# Substitutions in a nanobody designed against a Thermomonosporaceae ATP-binding protein

## The starting design

The starting design was a 126-residue nanobody directed at an ATP-binding protein from Thermomonosporaceae, possibly a single domain of it. All structures and binding effects reported here were computed, and none was measured in a laboratory.

Target sequence: MGGAVPEVWISAADGCDMVRADAVVMFRMDHTGRLTAQLRDEAKVSVTLLEGSSGSGHPPADFHRRLARAIAELADSSGAHLIRAESTDGAWSWISEAL

Starting nanobody: QVQLQESGGGLVQAGGSLRLSCAASGNVRRILFTGWYRQAPGKERELVASITISGRIDYADSVKGRFTISRDNAKNTVYLQMNSLKPEDTAVYYCAAGRLSFSGDSPVSESSVQYWGQGTQVTVSS

A model of the two together, with the target as the first chain:
């Protein structure tokens, strides 16, 4: 039955943009820790969610899988939510908050 | 702000039961999980049970099968039913609520707690 459609947003790397989770068709993570989201459109636009870096301090290799879990956890919730990456004391997590 | 108010603590004999309540008020839309933590004298605070907005429930191994967390959304209240209590369960129990944090397989961590209750004492005598 119809209920409120959840609005799950993901913060882009620069902190200036937010991407709707349901607009994403693919997450890609490379060996530098760069994470991109490919949007569902004809131009196949990609948005950077995390910038890559040289050296140590990368997110875990499965960090994009954790993002998919965070989106799924919020899929049945009401209201709008923002997901962003955090690194605290070298520990990486996806943090969700209600908007 | 969110305020959390615990109730239901007390003195009980081993083998007995207690039901804790955590009523939330204020901007409750900010609550994405609610959990119960406990701290015994001289020990570190530990997560006992948690429930997320999606209804995912997690328990500490030491309480599985004896404790049950539940939620009444109409009353903005989360309950912890504690059965088969042991002296080792003696602690101050704190209601906690906050954001979700996905740093591993669990969506809940103490670092994501934003709001704490004042605590309620549970004492289990032998």
């Amino acid at each position: 039955m119809g209920g409120a459609v959840p609005e799950v947003w993901i913060s882009a790397a620069d902190g200036c943009d937010m991407v709707r989770a349901d607009a994403v068709v693919m997450f890609r993570m490379d060996h530098t820790g760069r994470l991109t989201a490919q949007l569902r459109d004809e131009a196949k636009v990609s948005v950077t969610l995390l910038e890559g870096s040289s050296g140590s301090g990368h997110p875990p290799a499965d960090f994009h899988r954790r993002l998919a879990r965070a989106i799924a956890e919020l899929a049945d919730s009401s209201g709008a939510h923002l997901i962003r990456a955090e690194s605290t004391d070298g520990a990486w997590s996806w943090i969700s908050e209600a908007l | 702000q969110v305020q959390l108010q615990e109730s239901g603590g007390g003195l009980v004999q081993a083998g007995g039961s207690l039901r804790l309540s955590c009523a939330a008020s204020g901007n409750v839309r900010r609550i994405l999980f609610t959990g119960w933590y406990r701290q015994a004298p001289g020990k570190e605070r530990e997560l006992v049970a948690s429930i997320t907005i999606s209804g995912r429930i997690d328990y500490a191994d030491s309480v599985k099968g004896r404790f049950t967390i539940s939620r009444d959304n109409a009353k903005n209240t989360v309950y912890l039913q504690m059965n088969s209590l042991k002296p080792e369960d003696t602690a101050v129990y704190y209601c906690a609520a906050g954001r979700l944090s996905f740093s591993g397989d669990s969506p809940v961590s103490e670092s994501s707690v934003q709001y704490w209750g004042q605590g309620t004492q549970v004492t289990v005598s032998s």

Residues are numbered sequentially along each chain, not by an antibody scheme. The nanobody's three binding loops, CDR1 to CDR3, lay across a target helix and a neighbouring strand. In CDR3, Leu100 and Phe102 formed backbone hydrogen bonds with target Ser96 and Trp94 on the strand, while Asp105 formed a salt bridge with target Arg69 on the helix. In CDR2, Thr52 and Ser54 hydrogen-bonded to target Glu73, and Ile53 rested against target Ser77. Leu32 of CDR1 touched target Ser96 and Glu97.

Each design altered the nanobody and was compared with the baseline, the best design up to that point.

## The binding loops across the helix and strand

After R99Y, the nanobody was predicted to hold the target more loosely than the baseline did. Its Arg99 had lain against target Ile95 and Glu97, close to the like charge of target Arg84. Tyrosine removed that possible repulsion but yielded no reliable pose, so the arginine may have contributed more than it cost.

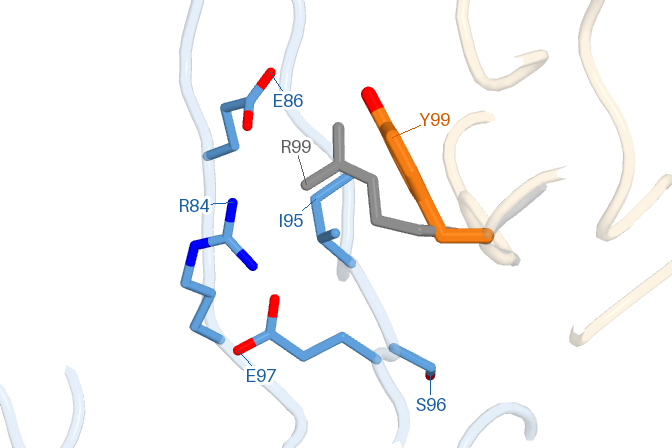
R99Y near target Arg84, Glu86, Ile95 and Glu97, with the old side chain in gray, the new one in orange and target residues in blue. Each close-up shows one of several predicted models, with close polar atoms joined by dashes; the description keeps to bonds found in a majority of the models.

Following L32F + T52H, the modelled complex was less stable. Leu32 had touched the target strand, and Thr52 had hydrogen-bonded to target Glu73. Both replacements were bulkier, but the design could not be placed with confidence, and neither could be blamed alone.

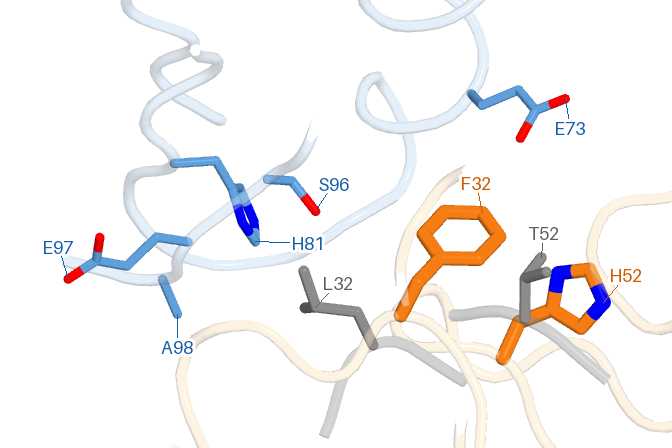
L32F + T52H near target Glu73, His81, Ser96 and Glu97.

With I53N, the target was expected to be held more weakly. A polar amide replaced the hydrocarbon side chain resting on target Ser77. No dependable pose emerged, possibly because that nonpolar contact helped seat CDR2.

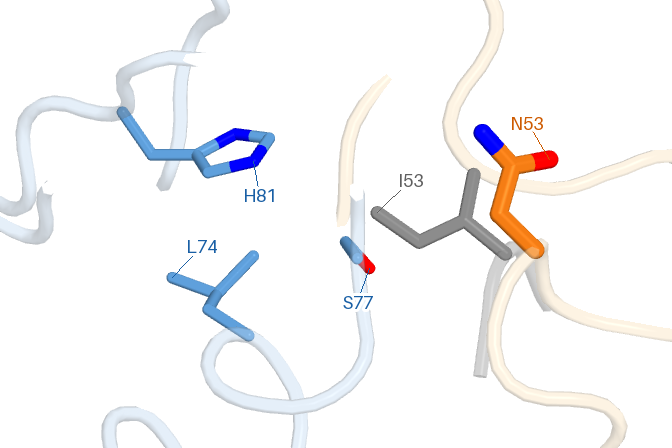
I53N near target Leu74, Ser77 and His81.

After L100F + D105E, the predicted hold was looser than the baseline's. Leu100 had leaned on target Glu73, and Asp105 had paired with target Arg69. The pose became uncertain, leaving open whether the rigid ring or the longer acid was responsible.

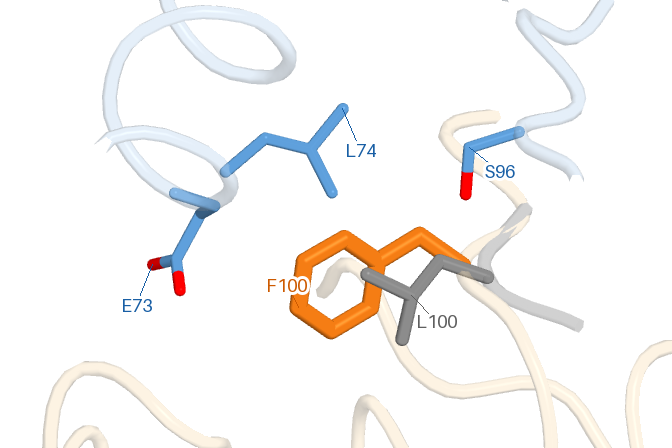
L100F near target Glu73, Leu74 and Ser96.

Following T52S + R56N, the computed complex was less stable. Thr52 had both touched and hydrogen-bonded to target Glu73, which Arg56 only grazed. The pair removed a methyl group and a positive charge near this acid, and either loss could explain the lack of a settled pose.

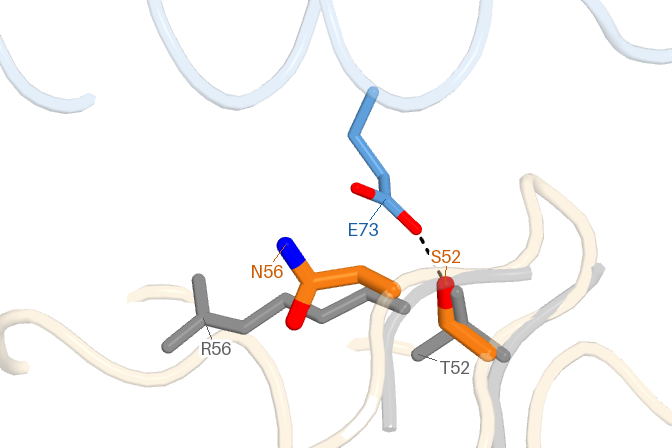
T52S + R56N near target Glu73.

S103H was expected to weaken the hold on the target. Ser103 had sat against target Ser93 while its backbone hydrogen-bonded to target Arg66. Histidine gave no trustworthy pose, and its ring may have been too large for this spot.

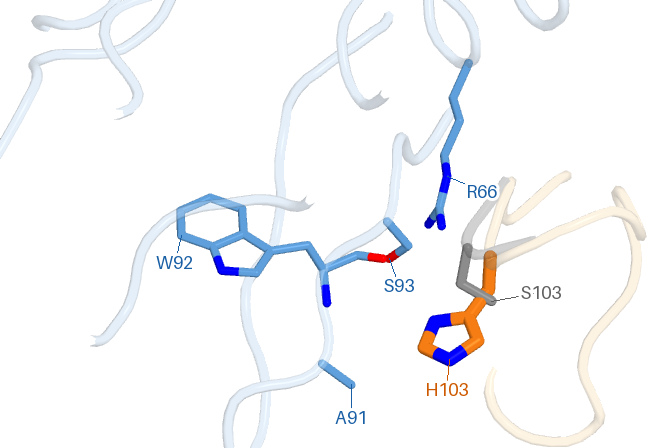
S103H near target Arg66, Trp92 and Ser93.

## CDR1 and CDR2 near target His81 and Ser77

After L32Y, the nanobody was predicted to hold the target more tightly, and this design became the baseline. Tyrosine kept leucine's contacts with target Ser96 and Glu97 and extended to Leu74, His81 and Ala98. It also hydrogen-bonded to His81 and to the backbone of Glu97 and Ala98, suggesting that a ring with a polar tip suited this partly polar surface.

Elsewhere, the nanobody's Ser101 gained a hydrogen bond to target Ser93 and its Leu100 backbone gained another to Ser96, while Arg99 lost contact with target Glu97.

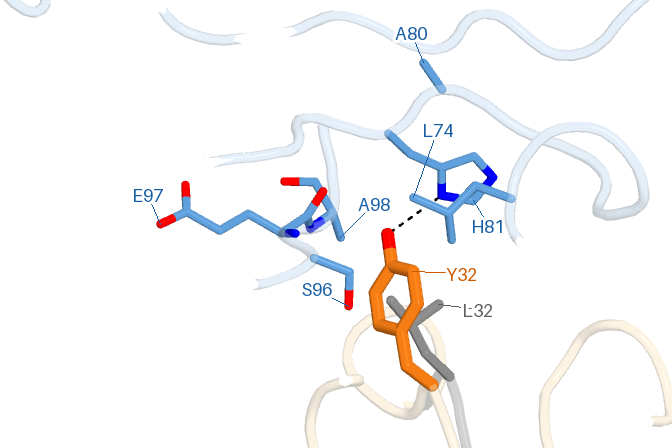
L32Y near target Leu74, His81, Ser96, Glu97 and Ala98.

Following I53N, now on the Tyr32 background, the modelled complex was far less stable. Exchanging the isoleucine at target Ser77 again left no reliable pose. The improved CDR1 contacts evidently did not compensate.

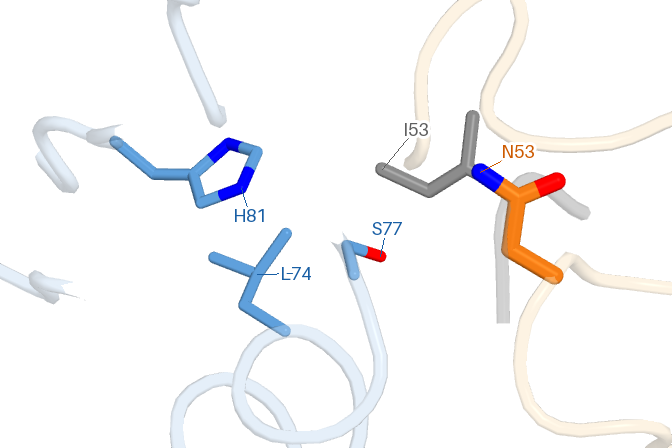
I53N near target Leu74, Ser77 and His81.

With Y32K, the target was expected to be held much more weakly. Flexible, charged lysine could not be confidently positioned, and presumably reproduced neither the ring's broad contact nor its hydrogen bond to target His81.

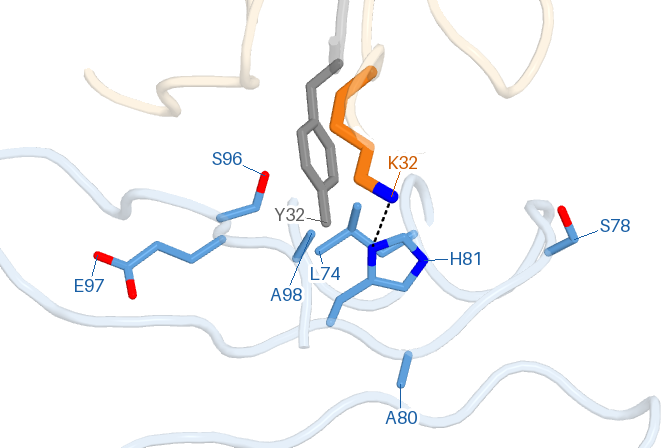
Y32K near target Leu74, His81, Ser96 and Glu97.

## CDR3 along the target strand

After F102W, the predicted hold was tighter than the baseline's, and the substitution was carried forward. Tryptophan retained phenylalanine's contacts with target Ala70, Glu73 and Trp94, including the backbone pairing, and also reached Leu74 and Ser96. The larger ring probably filled the space between helix and strand more completely. The gain came although Tyr32 lost its bond to target Ala98 and Leu100 lost contact with target Glu73.

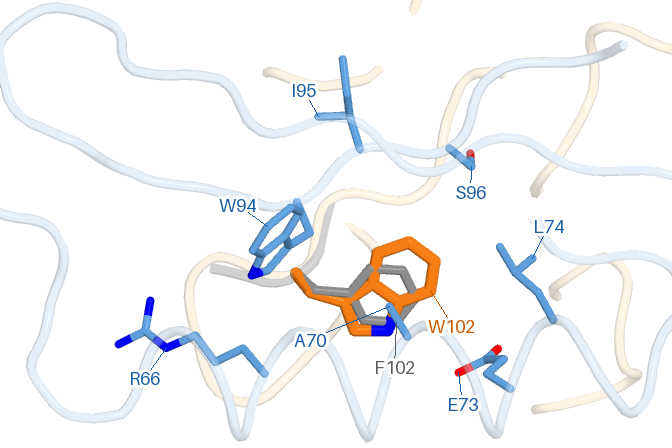
F102W near target Ala70, Glu73, Leu74, Trp94 and Ser96.

Following L100M, the computed complex was about equally stable, and leucine was kept. Both residues bonded to target Ser96 through their backbone, which may explain why a similarly sized side chain was tolerated. Target Glu73 gained a hydrogen bond from the nanobody's Trp102 and lost the one from Thr52.

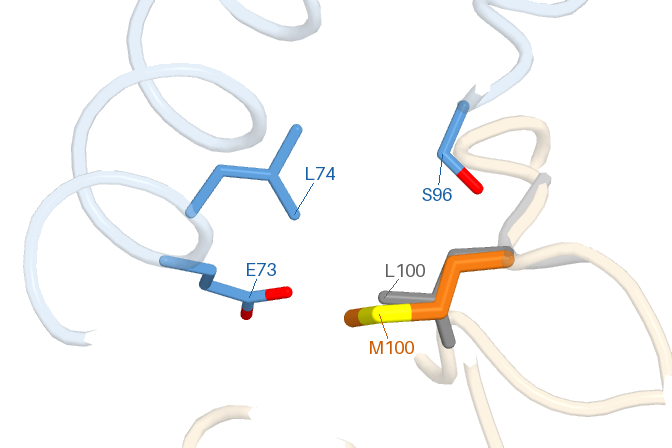
L100M near target Glu73, Leu74 and Ser96.

L100G + S103T was expected to weaken the hold greatly. The backbone bonds to target Ser96 and Arg66 survived, and target Glu73 even gained a salt bridge with Arg56 and a hydrogen bond with Trp102. However, the nanobody's Tyr32 lost its hydrogen bond to target His81 and its packing against His81 and Ser96. Glycine's flexibility or threonine's branching may have shifted the loops, but the two were not tested separately.

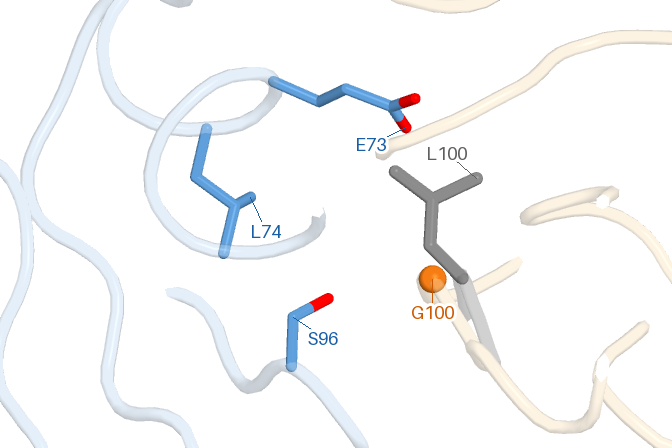
L100G near target Glu73, Leu74 and Ser96.

After S103G + S112D, the nanobody was predicted to hold the target more tightly, and both substitutions entered the baseline. Gly103 kept the backbone bond to target Arg66 but gave up serine's contact with Ser93. Position 112 had no persistent target contact before or after. The contacts did not explain the gain, and neither substitution could be credited alone.

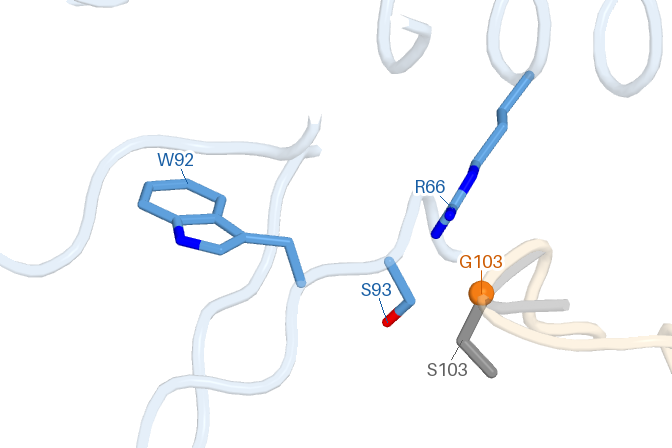
S103G near target Arg66, Trp92 and Ser93.

## Side chains facing the strand and the Ser77 loop

Following Y32V, the modelled complex was far less stable, with no dependable pose. Valine is short and has no hydroxyl, so it probably could not span target Leu74, His81 and the end of the strand as tyrosine had.

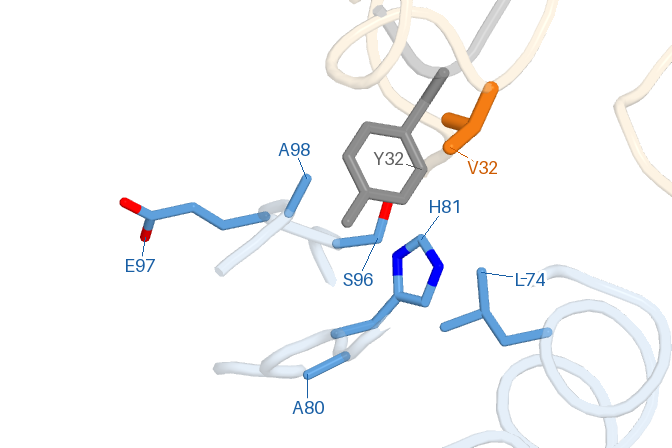
Y32V near target Leu74, His81, Glu97 and Ala98.

With I53A, the target was expected to be held more weakly. Alanine only brushed target Ser77, and the nanobody's Ser101 lost its bond to target Ser93. New contacts from Ser54 to target Asp76 and from Leu100 to target Glu73 did not compensate, suggesting that position 53 needed nonpolar bulk.

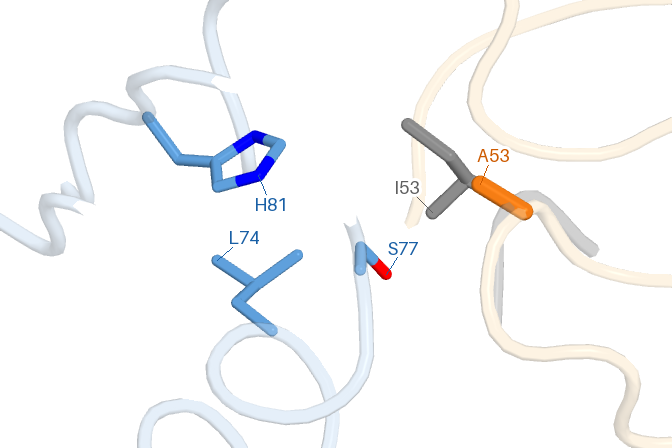
I53A near target Leu74, Ser77 and His81.

After S101L, the predicted hold was much looser than the baseline's. Leucine's side chain could not replace serine's hydrogen bond to target Ser93, and no convincing pose was found. Its bulk may also have disturbed the adjacent backbone pairing.

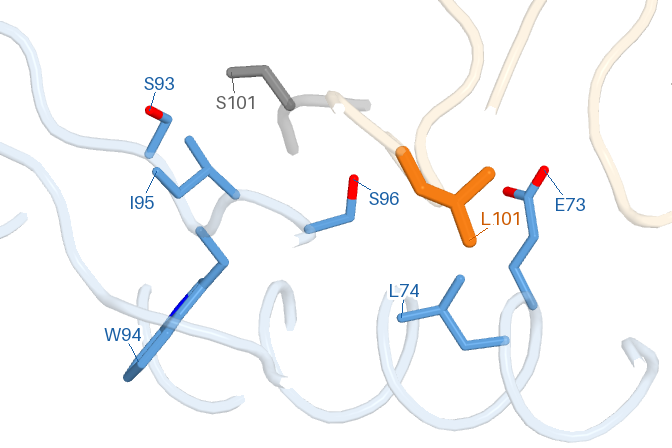
S101L, laid onto the earlier design's pose, near target Ser93, Trp94 and Ile95.

Following I53T + R56H, the computed complex was less stable. Threonine traded isoleucine's packing on target Ser77 for a hydrogen bond, while histidine, like arginine, scarcely reached target Glu73. The result fitted a nonpolar preference at position 53, although the lost charge at 56 may have contributed.

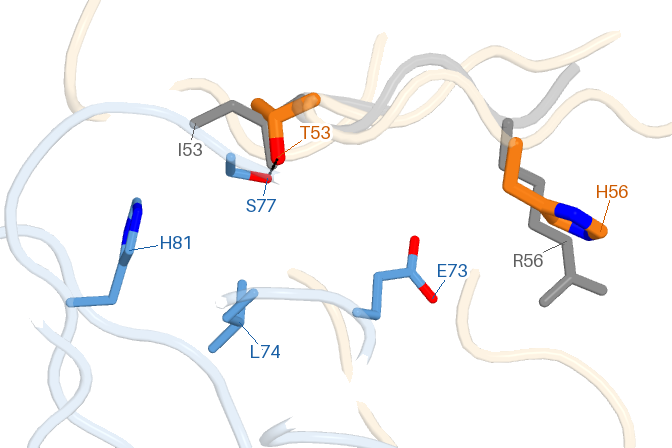
I53T + R56H near target Glu73 and Ser77.

R30S + S101D was expected to weaken the hold on the target. Position 30 remained in marginal contact with target Ala98, while Asp101 kept the hydrogen bond to target Ser93 and added contact with Ile95. These contacts did not account for the decline, which could have stemmed from either substitution.

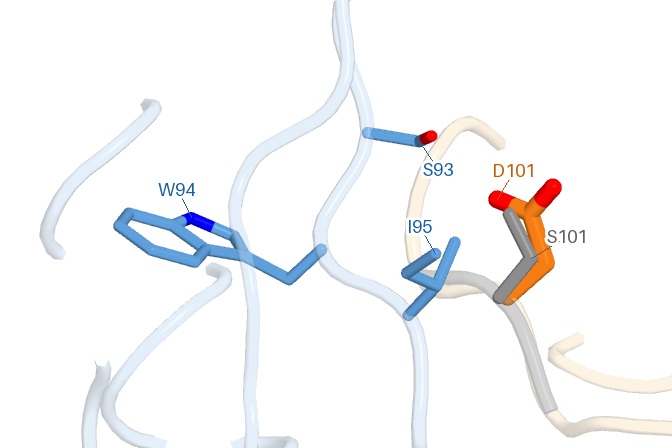
S101D near target Ser93, Trp94 and Ile95.

## The complete interface

The best design carried L32Y + F102W + S103G + S112D. It was predicted to bind far better than the starting design, and its interface was modelled with confidence. Its Arg99 formed a salt bridge with target Glu86, and its Arg29 hydrogen-bonded to the backbone of target Leu99.

Final nanobody: QVQLQESGGGLVQAGGSLRLSCAASGNVRRIYFTGWYRQAPGKERELVASITISGRIDYADSVKGRFTISRDNAKNTVYLQMNSLKPEDTAVYYCAAGRLSWGGDSPVSESDVQYWGQGTQVTVSS

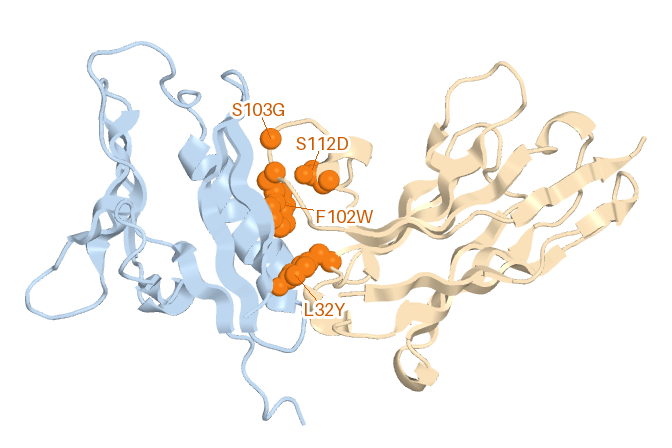
The final complex, with the target in pale blue, the nanobody in pale orange and the side chains that differ from the start as orange spheres.

The predictions favored an interface built on CDR3 backbone pairing with target Trp94 and Ser96, supported by two large aromatic side chains. On the nanobody, these were tyrosine at 32, packing against and hydrogen-bonding to target His81, and tryptophan at 102, between the target's helix and strand. They also favored nonpolar isoleucine at 53 against target Ser77, leucine or methionine at 100, serine at 101 facing target Ser93, and arginine at 99 near target Glu86. Thr52 and Ser54 supplied hydroxyls for target Glu73, while glycine at 103 was favored only in combination with Asp112.

The predictions argued against lysine or valine at 32, a smaller or polar residue at 53, tyrosine at 99, leucine at 101 and histidine at 103. They also cautioned against accepting new polar bonds to target Glu73 at the expense of the nanobody's Tyr32 contacts.